The target is a histidine kinase/HSP90-like ATPase domain-containing protein from a Clostridiales bacterium.

Target sequence: MKNRSEIRMPAGAGNILPLRLFFSGMATRAGLDVDDIEDVKAAVSEACVLLMAGAGGGELRITVESGDGLWAECAVEGYEEETFDADAAGMSRIILEALADEADFFDRDGKTERLSFKFRTRV

Starting antibody Fv, numbered sequentially along each chain: VH: QVQLQESGPGLVQPSQSLSITCTVSGFSLTNYSVHWVRQSPGKGLEWLGVIYFKPFAFYNAAFISRLSISKDNSKSQVFFKMNSLQTNDTAIYFCVRMDFDETYTTYWGQGTLVTVSA VL: DVLMTQTPLSLPVSLGDQASISCRSSQTRRPRYLILLLEWYLQKPGQSPKLLIYKASNRASGVPDRFSGSGSGTDFTLKISRVEAADLGVYYCFQRSPWNYTFGGGTKLEIK

In silico complex, binder last:
């Protein structure tokens, strides 16, 4: 049976560390090894950076499933739009695509509002 | 035109703190991250940390206990502070903007030499 | 931590020679993504480093075609087919490890 958890918290830099710790625990439960756990922690950090780009205030909604690897969906909601250069966020997207086995991004008006990523267990 | 310029103290005594200001022009710190890199004769280039366009920072693990990066977007300034300097911290310190989209353009400051000597 | 090991540390050449510089990452998993994150820089005396190669093999704007990058897995190579005086300096590989970006130790290209 899949372990599914949801977290909601203010969209702010101070919440990145708690999220990294939570994902470390979920990745351990999913059977990922130490190196993959470090990659999951990095992925969640880059996801937060990407979602908060152009978003003033608001709330992060994070869904994590662990059971056959780790899958996560991350979204920012209820924010005020801020100006940002989409190219400035491009590094976080590139890193996520390089780290995760799968990554999908859902943009509205040039801003990523939601993304998902997946880490498979090694065979 | 994109420019970054470091301003630092030049000479620091061992165990003291280092403060460097990076002043940027031609772009907004609300839109771009700024990296810090140093160069020493013994170790070459070392990446030290980054401050993202949202004002939070991430550090090289070897420096995290003594390094703090902050910024003031309205002044176009990034602040680098490193505590507990020793002689092997003698280096040229750079602030750097790295674009990783289709352009892959990098912009380096001229660097500022910091000498740690009793 | 991810380590980037460059060899050689010093590479004396004659003008017109071929030069080859190696870089190895200690990161052994997800090697196809490492190719996306591997860069080479040249720092000439008295200058800031300049990007030569990105994504392991793509030349940056304005870089001559005598520079070529290659590699797979964790092993990467920069080649210069005919060294010119303008190519002298220190070459660094750079790997984007998430939240722990890492330079190699450098290779000084110098005239015999």
């Amino acid at each position: 049976m899949k372990n599914r958890s949801e977290i909601r918290m203010p969209a702010g830099a101070g919440n990145i560390l708690p999220l990294r710790l939570f994902f470390s625990g979920m990745a351990t439960r999913a059977g990922l090894d130490v190196d993959d756990i470090e990659d999951v922690k990095a992925a969640v950090s880059e996801a937060c950076v990407l979602l908060m780009a152009g978003a003033g205030g608001g709330e992060l909604r994070i869904t994590v499933e662990s059971g056959d690897g780790l899958w996560a969906e991350c979204a920012v909601e209820g924010y005020e739009e801020e100006t940002f250069d989409a190219d400035a966020a491009g590094m976080s997207r590139i890193i996520l695509e390089a780290l995760a086995d799968e990554a999908d991004f859902f943009d509205r008006d040039g801003k990523t509002e939601r993304l998902s990523f997946k880490f498979r267990t090694r065979v | 035109q994109v420019q970054l310029q470091e301003s630092g103290p030049g000479l620091v005594q061992p165990s003291q703190s280092l403060s460097i200001t990076c002043t940027v022009s031609g772009f907004s710190l609300t839109n771009y991250s700024v990296h810090w890199v140093r160069q020493s004769p013994g170790k070459g280039l070392e990446w030290l940390g980054v401050i993202y366009f949202k004002p939070f920072a991430f550090y090289n693990a070897a420096f995290i206990s003594r390094l703090s990066i902050s910024k003031d977007n309205s002044k176009s300034q990034v602040f680098f502070k490193m505590n507990s300097l020793q002689t092997n911290d003698t280096a040229i310190y750079f602030c750097v903007r790295m674009d990783f989209d289709e352009t892959y353009t990098t912009y380096w400051g001229q660097g500022t030499l910091v000498t740690v000597s009793a | 931590d991810v380590l980037m090991t460059q060899t050689p540390l010093s590479l004396p050449v004659s003008l017109g020679d071929q030069a080859s510089i190696s870089c190895r990452s200690s990161q052994t998993r997800r090697p196809r993504y490492l190719i996306l994150l591997l860069e080479w820089y040249l720092q000439k005396p008295g200058q800031s480093p300049k990007l030569l190669i990105y994504k392991a093999s793509n030349r940056a704007s304005g870089v001559p075609d005598r520079f070529s990058g290659s590699g797979s897995g964790t092993d990467f190579t920069l080649k210069i087919s005919r060294v010119e005086a303008a190519d002298l300096g220190v070459y660094y590989c750079f790997q984007r490890s998430p939240w722990n970006y890492t330079f190699g130790g450098g290779t000084k290209l110098e005239i015999k």

All structures and outcomes here are computed predictions, and none has been measured in the laboratory.

The light-chain R96E mutant is built from the template (the best design so far, here the starting Fv) and is predicted to be the weaker binder. Arg96, in CDR-L3, rests against target Met91, whereas the mutant cannot be placed reliably on the target. A carboxylate is probably a poor neighbour for this hydrophobic spot on a largely acidic surface.

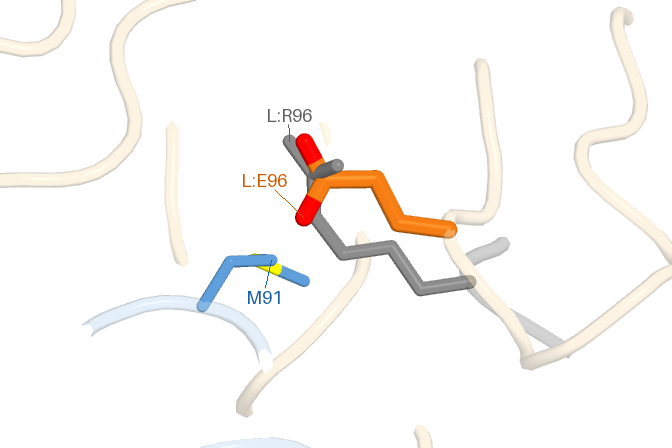
Light-chain R96E beside target Met91, with the old side chain in gray, the new one in orange and target residues in blue. Throughout, dashed lines are the polar contacts of just the one model drawn; some don't hold up in repeat predictions, and the text doesn't count them.

In the modelled complex, the heavy-chain Y52D mutant binds less favorably than the template. The Tyr52 ring in CDR-H2 lies against target Val49, and with aspartate the binding mode becomes uncertain. A short, charged side chain presumably cannot replace that nonpolar contact.

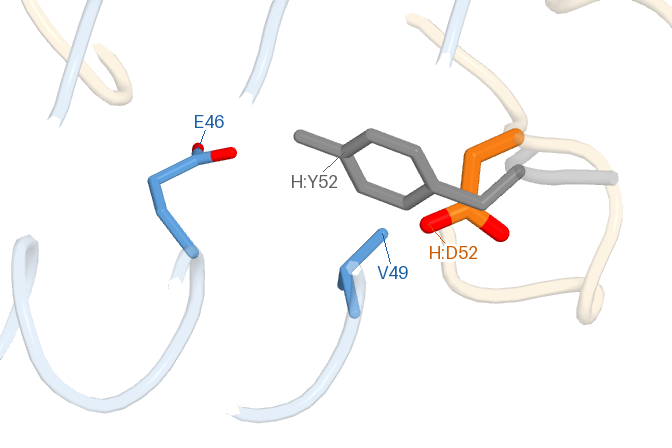
Heavy-chain Y52D with target Glu46 and Val49.

For heavy-chain Y32W/light-chain R30I, the prediction is looser binding, and no dependable pose emerges. In the template, heavy-chain Tyr32 hydrogen-bonds to target Asp85 and touches Ala88, while light-chain Arg30 forms salt bridges with target Asp36, Asp39 and Asp101. Isoleucine cannot make such bridges, which is a plausible cost, but the two mutations are not separated.

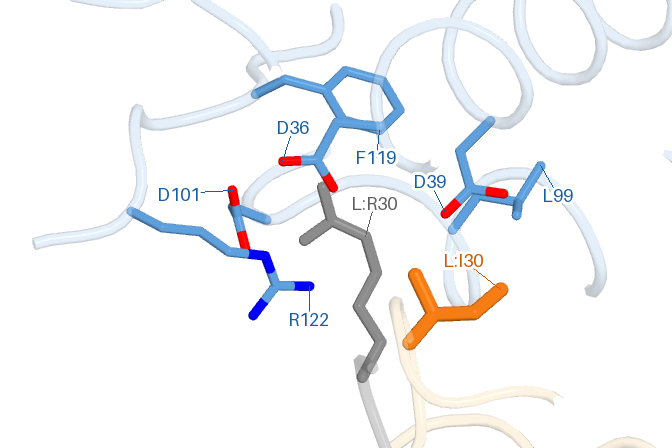
Light-chain R30I, laid onto the template's pose, with target Asp36, Asp39, Asp101 and Arg122.

The light-chain Y33K mutant is predicted to be a stronger binder than the template. Tyr33, in CDR-L1, only leans on target Ala98. Lysine keeps that contact and adds hydrogen bonds to the backbone of target Glu97, Ala100 and Asp101. Its amino group likely suits the carbonyls exposed where this helix ends. The mutant becomes the template.

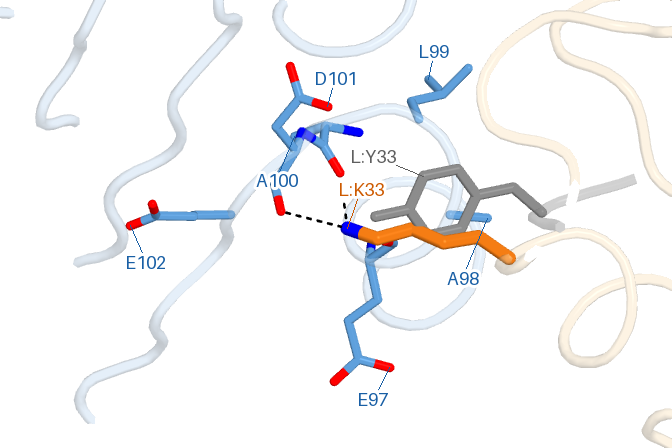
Light-chain Y33K with target Glu97, Ala98, Ala100 and Asp101.

As modelled, the heavy-chain Y32H/P55D/F100Y mutant binds more favorably than the template. Tyr32 hydrogen-bonds to target Asp85; His32 turns to Asp87 instead, and heavy-chain Ser33 takes up the bond to Asp85. In CDR-H3, Tyr100 extends the phenylalanine's contact with target Met91 to Gly90. Position 55 makes no stable contact before or after. Better pairing of the two target aspartates may help, although no single mutation can be credited. All three are carried forward.

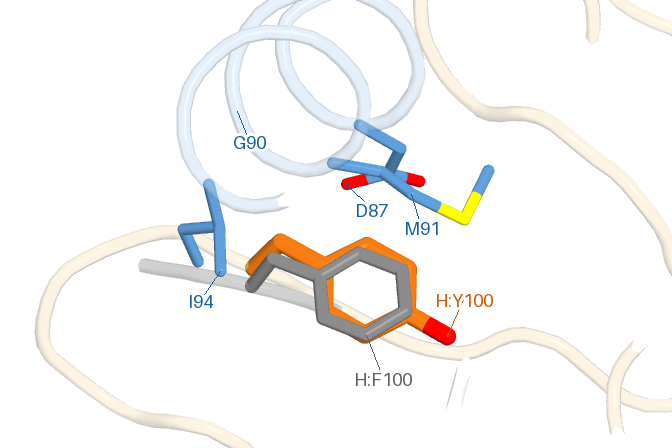
Heavy-chain F100Y with target Asp87, Gly90, Met91 and Ile94.

Heavy-chain F56T is expected to loosen binding. Phe56, in CDR-H2, covers a hydrophobic patch formed by target Ala13, Ile16, Val49 and Met52, while threonine only grazes the first two and seems too small to fill the site. The hydrogen bonds from heavy-chain His32 to target Asp87 and from Ser33 to Asp85 also disappear.

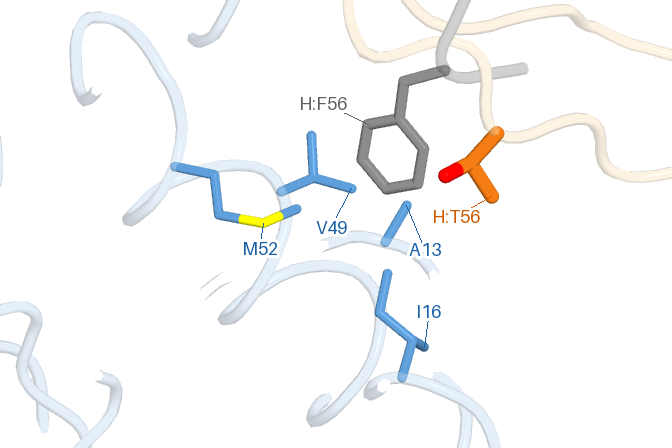
Heavy-chain F56T with target Ala13, Ile16, Val49 and Met52.

The light-chain Y101F mutant is predicted to be neither stronger nor weaker than the template. Tyr101, in CDR-L3, meets target Met91 and Ile95, and phenylalanine retains only Met91. The hydroxyl appears dispensable at this nonpolar site. The template is unchanged.

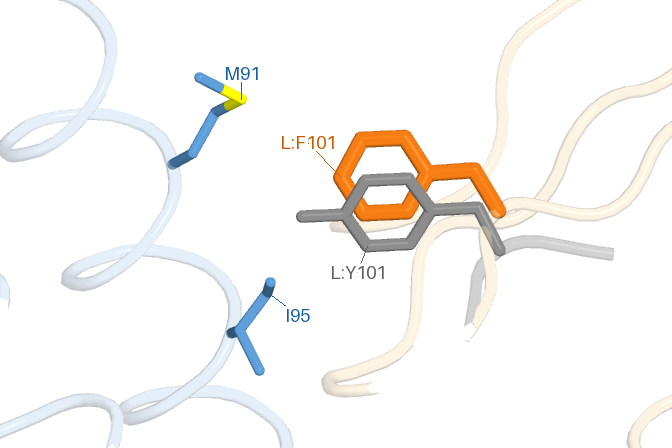
Light-chain Y101F with target Met91 and Ile95.

In the computed complex, the heavy-chain Y52D/F53Y mutant binds far less favorably than the template and has no well-defined position. By now Tyr52 contacts target Val49, Ala88 and Met91, and Phe53 nestles among target Met52, Ala53, Asp85 and Ala88. Aspartate at 52 is already unfavorable alone, so it probably contributes again; the effect of the added hydroxyl at 53 is unresolved.

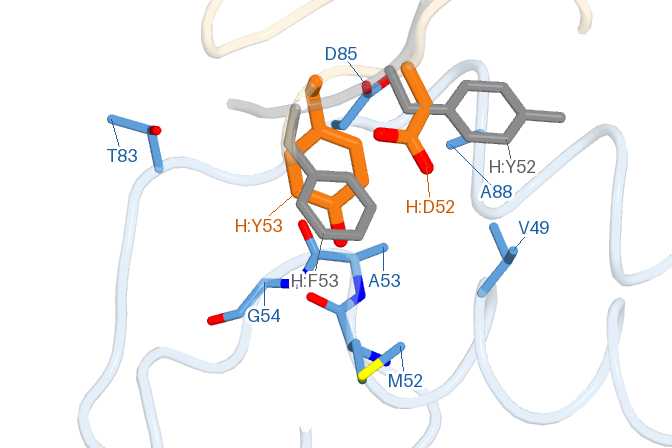
Heavy-chain Y52D/F53Y, laid onto the template's pose, with target Val49, Met52, Ala53, Asp85 and Ala88.

For heavy-chain F56Y/Y100E, much looser binding is predicted. Tyr56 keeps the phenylalanine's contacts with target Ala13 and Ile16 but loses Val49 and Met52. Glu100 still touches target Gly90 and Met91, now with a negative charge not far from Asp87. Heavy-chain His32 and Ser33 again lose their bonds to the target aspartates. Either mutation may be too polar for its site.

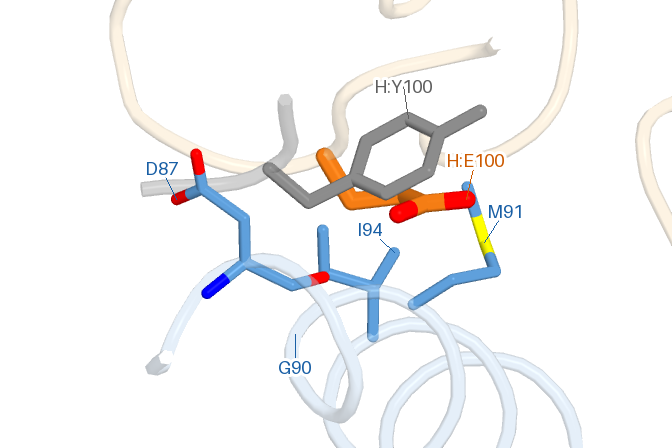
Heavy-chain Y100E with target Asp87, Gly90, Met91 and Ile94.

The heavy-chain Y104W/light-chain R96L mutant is predicted to be the stronger binder. Heavy-chain Trp104, in CDR-H3, sits against target Ile94 as the tyrosine does. Light-chain Leu96 brushes target Ile94 and Ile95, where arginine brushes Met91 and Ile95. Such similar contacts do not explain the gain, though a larger ring and an uncharged side chain could both suit this hydrophobic helix face. Both mutations enter the template.

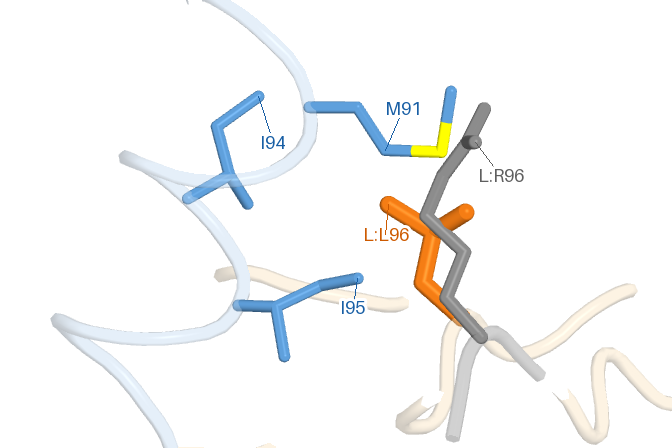
Light-chain R96L with target Met91, Ile94 and Ile95.

When modelled with the target, the heavy-chain S33D mutant binds less favorably than the template. Ser33, in CDR-H1, hydrogen-bonds to target Asp85 and, through its backbone, to Asp87. Aspartate gives up both bonds and brings its own negative charge close to Asp85. The likely repulsion seems to outweigh a new hydrogen bond to the backbone of target Ala88.

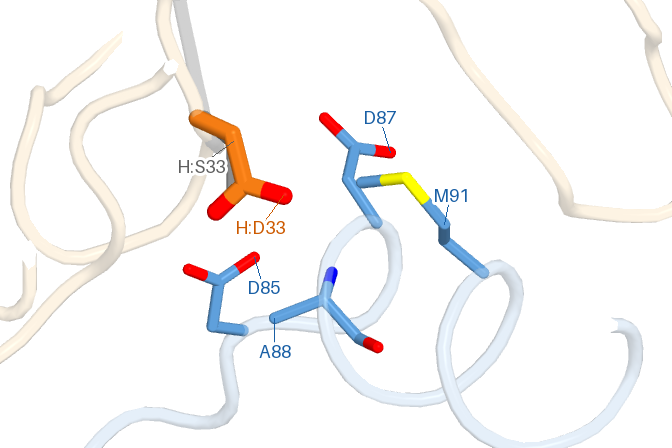
Heavy-chain S33D with target Asp85, Asp87 and Ala88.

Heavy-chain Y52I/light-chain Y101F is expected to tighten binding. Heavy-chain Ile52 keeps only Ala88 of the tyrosine's three target partners, while light-chain Phe101 preserves the contacts with target Met91 and Ile95. Nearby, light-chain Trp99 gains a hydrogen bond to target Glu46 and a contact with Met91. Y101F alone is neutral in an earlier template, which hints that the compact, nonpolar Ile52 helps, perhaps by leaving room for the tryptophan. The pair is carried forward.

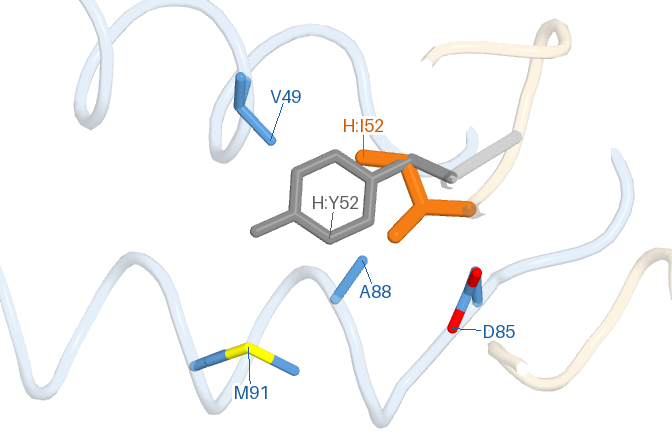
Heavy-chain Y52I with target Val49, Asp85, Ala88 and Met91.

The heavy-chain R97Y/light-chain S97R mutant is predicted to be weaker than the template. Heavy-chain Tyr97, at the base of CDR-H3, contacts target Asp87 more fully than arginine does, but removes a positive charge beside it. Light-chain Arg97, like serine, scarcely reaches target Ile95. Heavy-chain Asn31 also loses a hydrogen bond to the backbone of target Phe84. Either the lost charge or the lost bond may matter.

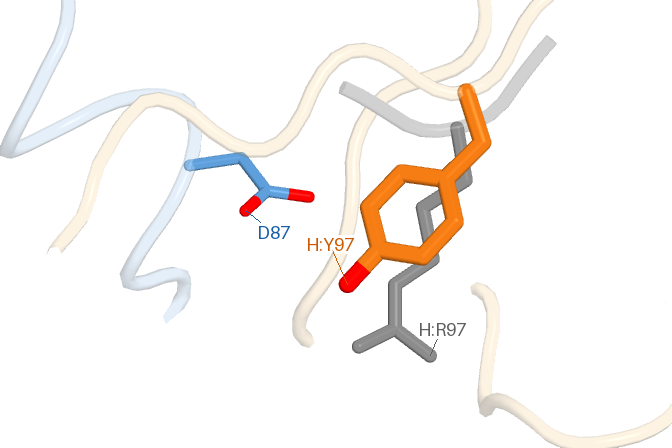
Heavy-chain R97Y with target Asp87.

In the modelled complex, the light-chain R32K/W99Q mutant binds about as favorably as the template. Arg32, in CDR-L1, forms salt bridges with target Asp36 and Asp101, and Trp99 engages target Glu46 and Met91; neither replacement holds a lasting contact. Heavy-chain Ile52 and Phe58 gain contacts with target Val49, but the contacts do not really explain why these losses cost so little. The template is retained.

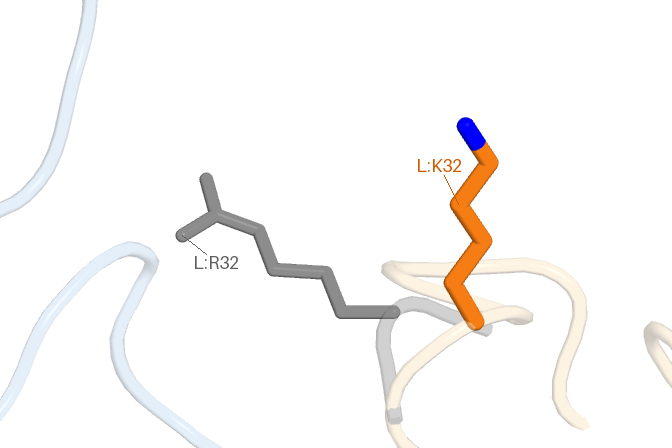
Light-chain R32K, with the template laid onto the mutant's pose and no target residue close enough to be drawn.

For heavy-chain T30Y/D99A, predicted binding is on par with the template. In CDR-H1, Tyr30 trades the threonine's hydrogen bond to target Thr83 for a packing contact. In CDR-H3, Ala99 removes a negative charge near target Asp87, and heavy-chain Arg97 now forms a salt bridge with that residue. Gains and losses may cancel, and neither mutation is kept.

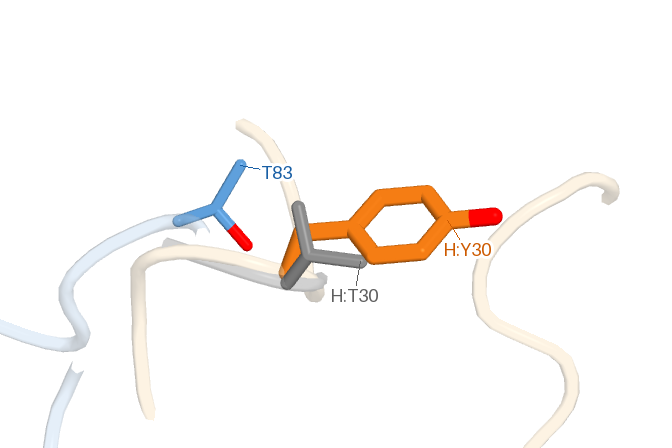
Heavy-chain T30Y with target Thr83.

The heavy-chain F53Q/Y100K mutant is predicted to be the weaker binder. Gln53 hydrogen-bonds to the backbone of target Ala53 and Asp85 but gives up the phenylalanine's contacts with Val49, Met52 and Ala88. Lys100 retains target Gly90 and Met91 and loses Ile94. The new hydrogen bonds apparently do not repay the loss of two aromatic rings.

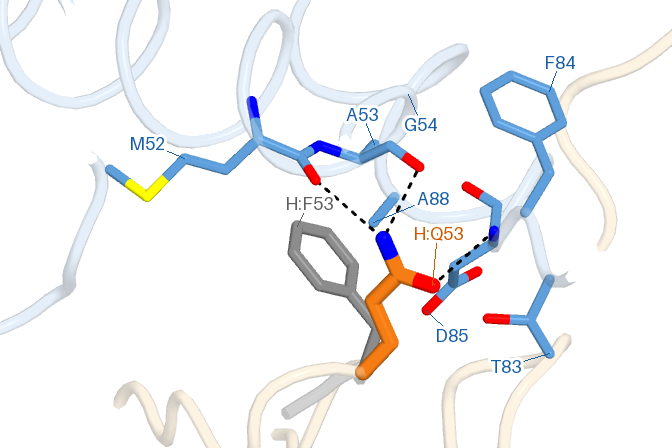
Heavy-chain F53Q with target Met52, Ala53, Asp85 and Ala88.

The best design overall carries heavy-chain Y32H/Y52I/P55D/F100Y/Y104W and light-chain Y33K/R96L/Y101F. It is predicted to bind far better than the starting Fv, with a confidently modelled interface.

Final sequence: VH: QVQLQESGPGLVQPSQSLSITCTVSGFSLTNHSVHWVRQSPGKGLEWLGVIIFKDFAFYNAAFISRLSISKDNSKSQVFFKMNSLQTNDTAIYFCVRMDYDETWTTYWGQGTLVTVSA VL: DVLMTQTPLSLPVSLGDQASISCRSSQTRRPRKLILLLEWYLQKPGQSPKLLIYKASNRASGVPDRFSGSGSGTDFTLKISRVEAADLGVYYCFQLSPWNFTFGGGTKLEIK

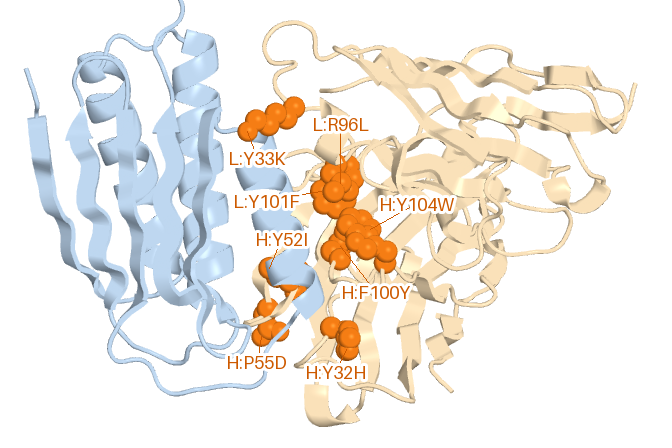
The final complex, with the target in pale blue, the binder in pale orange and side chains that differ from the start as orange spheres.

On this target, the predictions favor nonpolar cover for two hydrophobic regions. The patch around target Ile16, Val49, Met52 and Ala88 is best served by phenylalanines at heavy-chain 53 and 56, with isoleucine at 52. The helix face bearing target Met91, Ile94 and Ile95 suits aromatic rings at heavy-chain 100 and 104 and light-chain 101, with leucine at light-chain 96. Several of these preferences rest on combined mutations.

At the acidic margins, the predictions favor hydrogen-bond donors and positive charge. Heavy-chain His32 and Ser33 pair with target Asp87 and Asp85, and light-chain Lys33 reaches the target backbone at Glu97, Ala100 and Asp101. Light-chain Arg29, Arg30 and Arg32 face target Asp35, Asp36, Asp39 and Asp101, although Arg32 appears replaceable.

The main things to avoid are acidic residues at heavy-chain 33 or 52 or light-chain 96, and probably at heavy-chain 100, along with smaller or more polar substitutes for heavy-chain Phe53 and Phe56.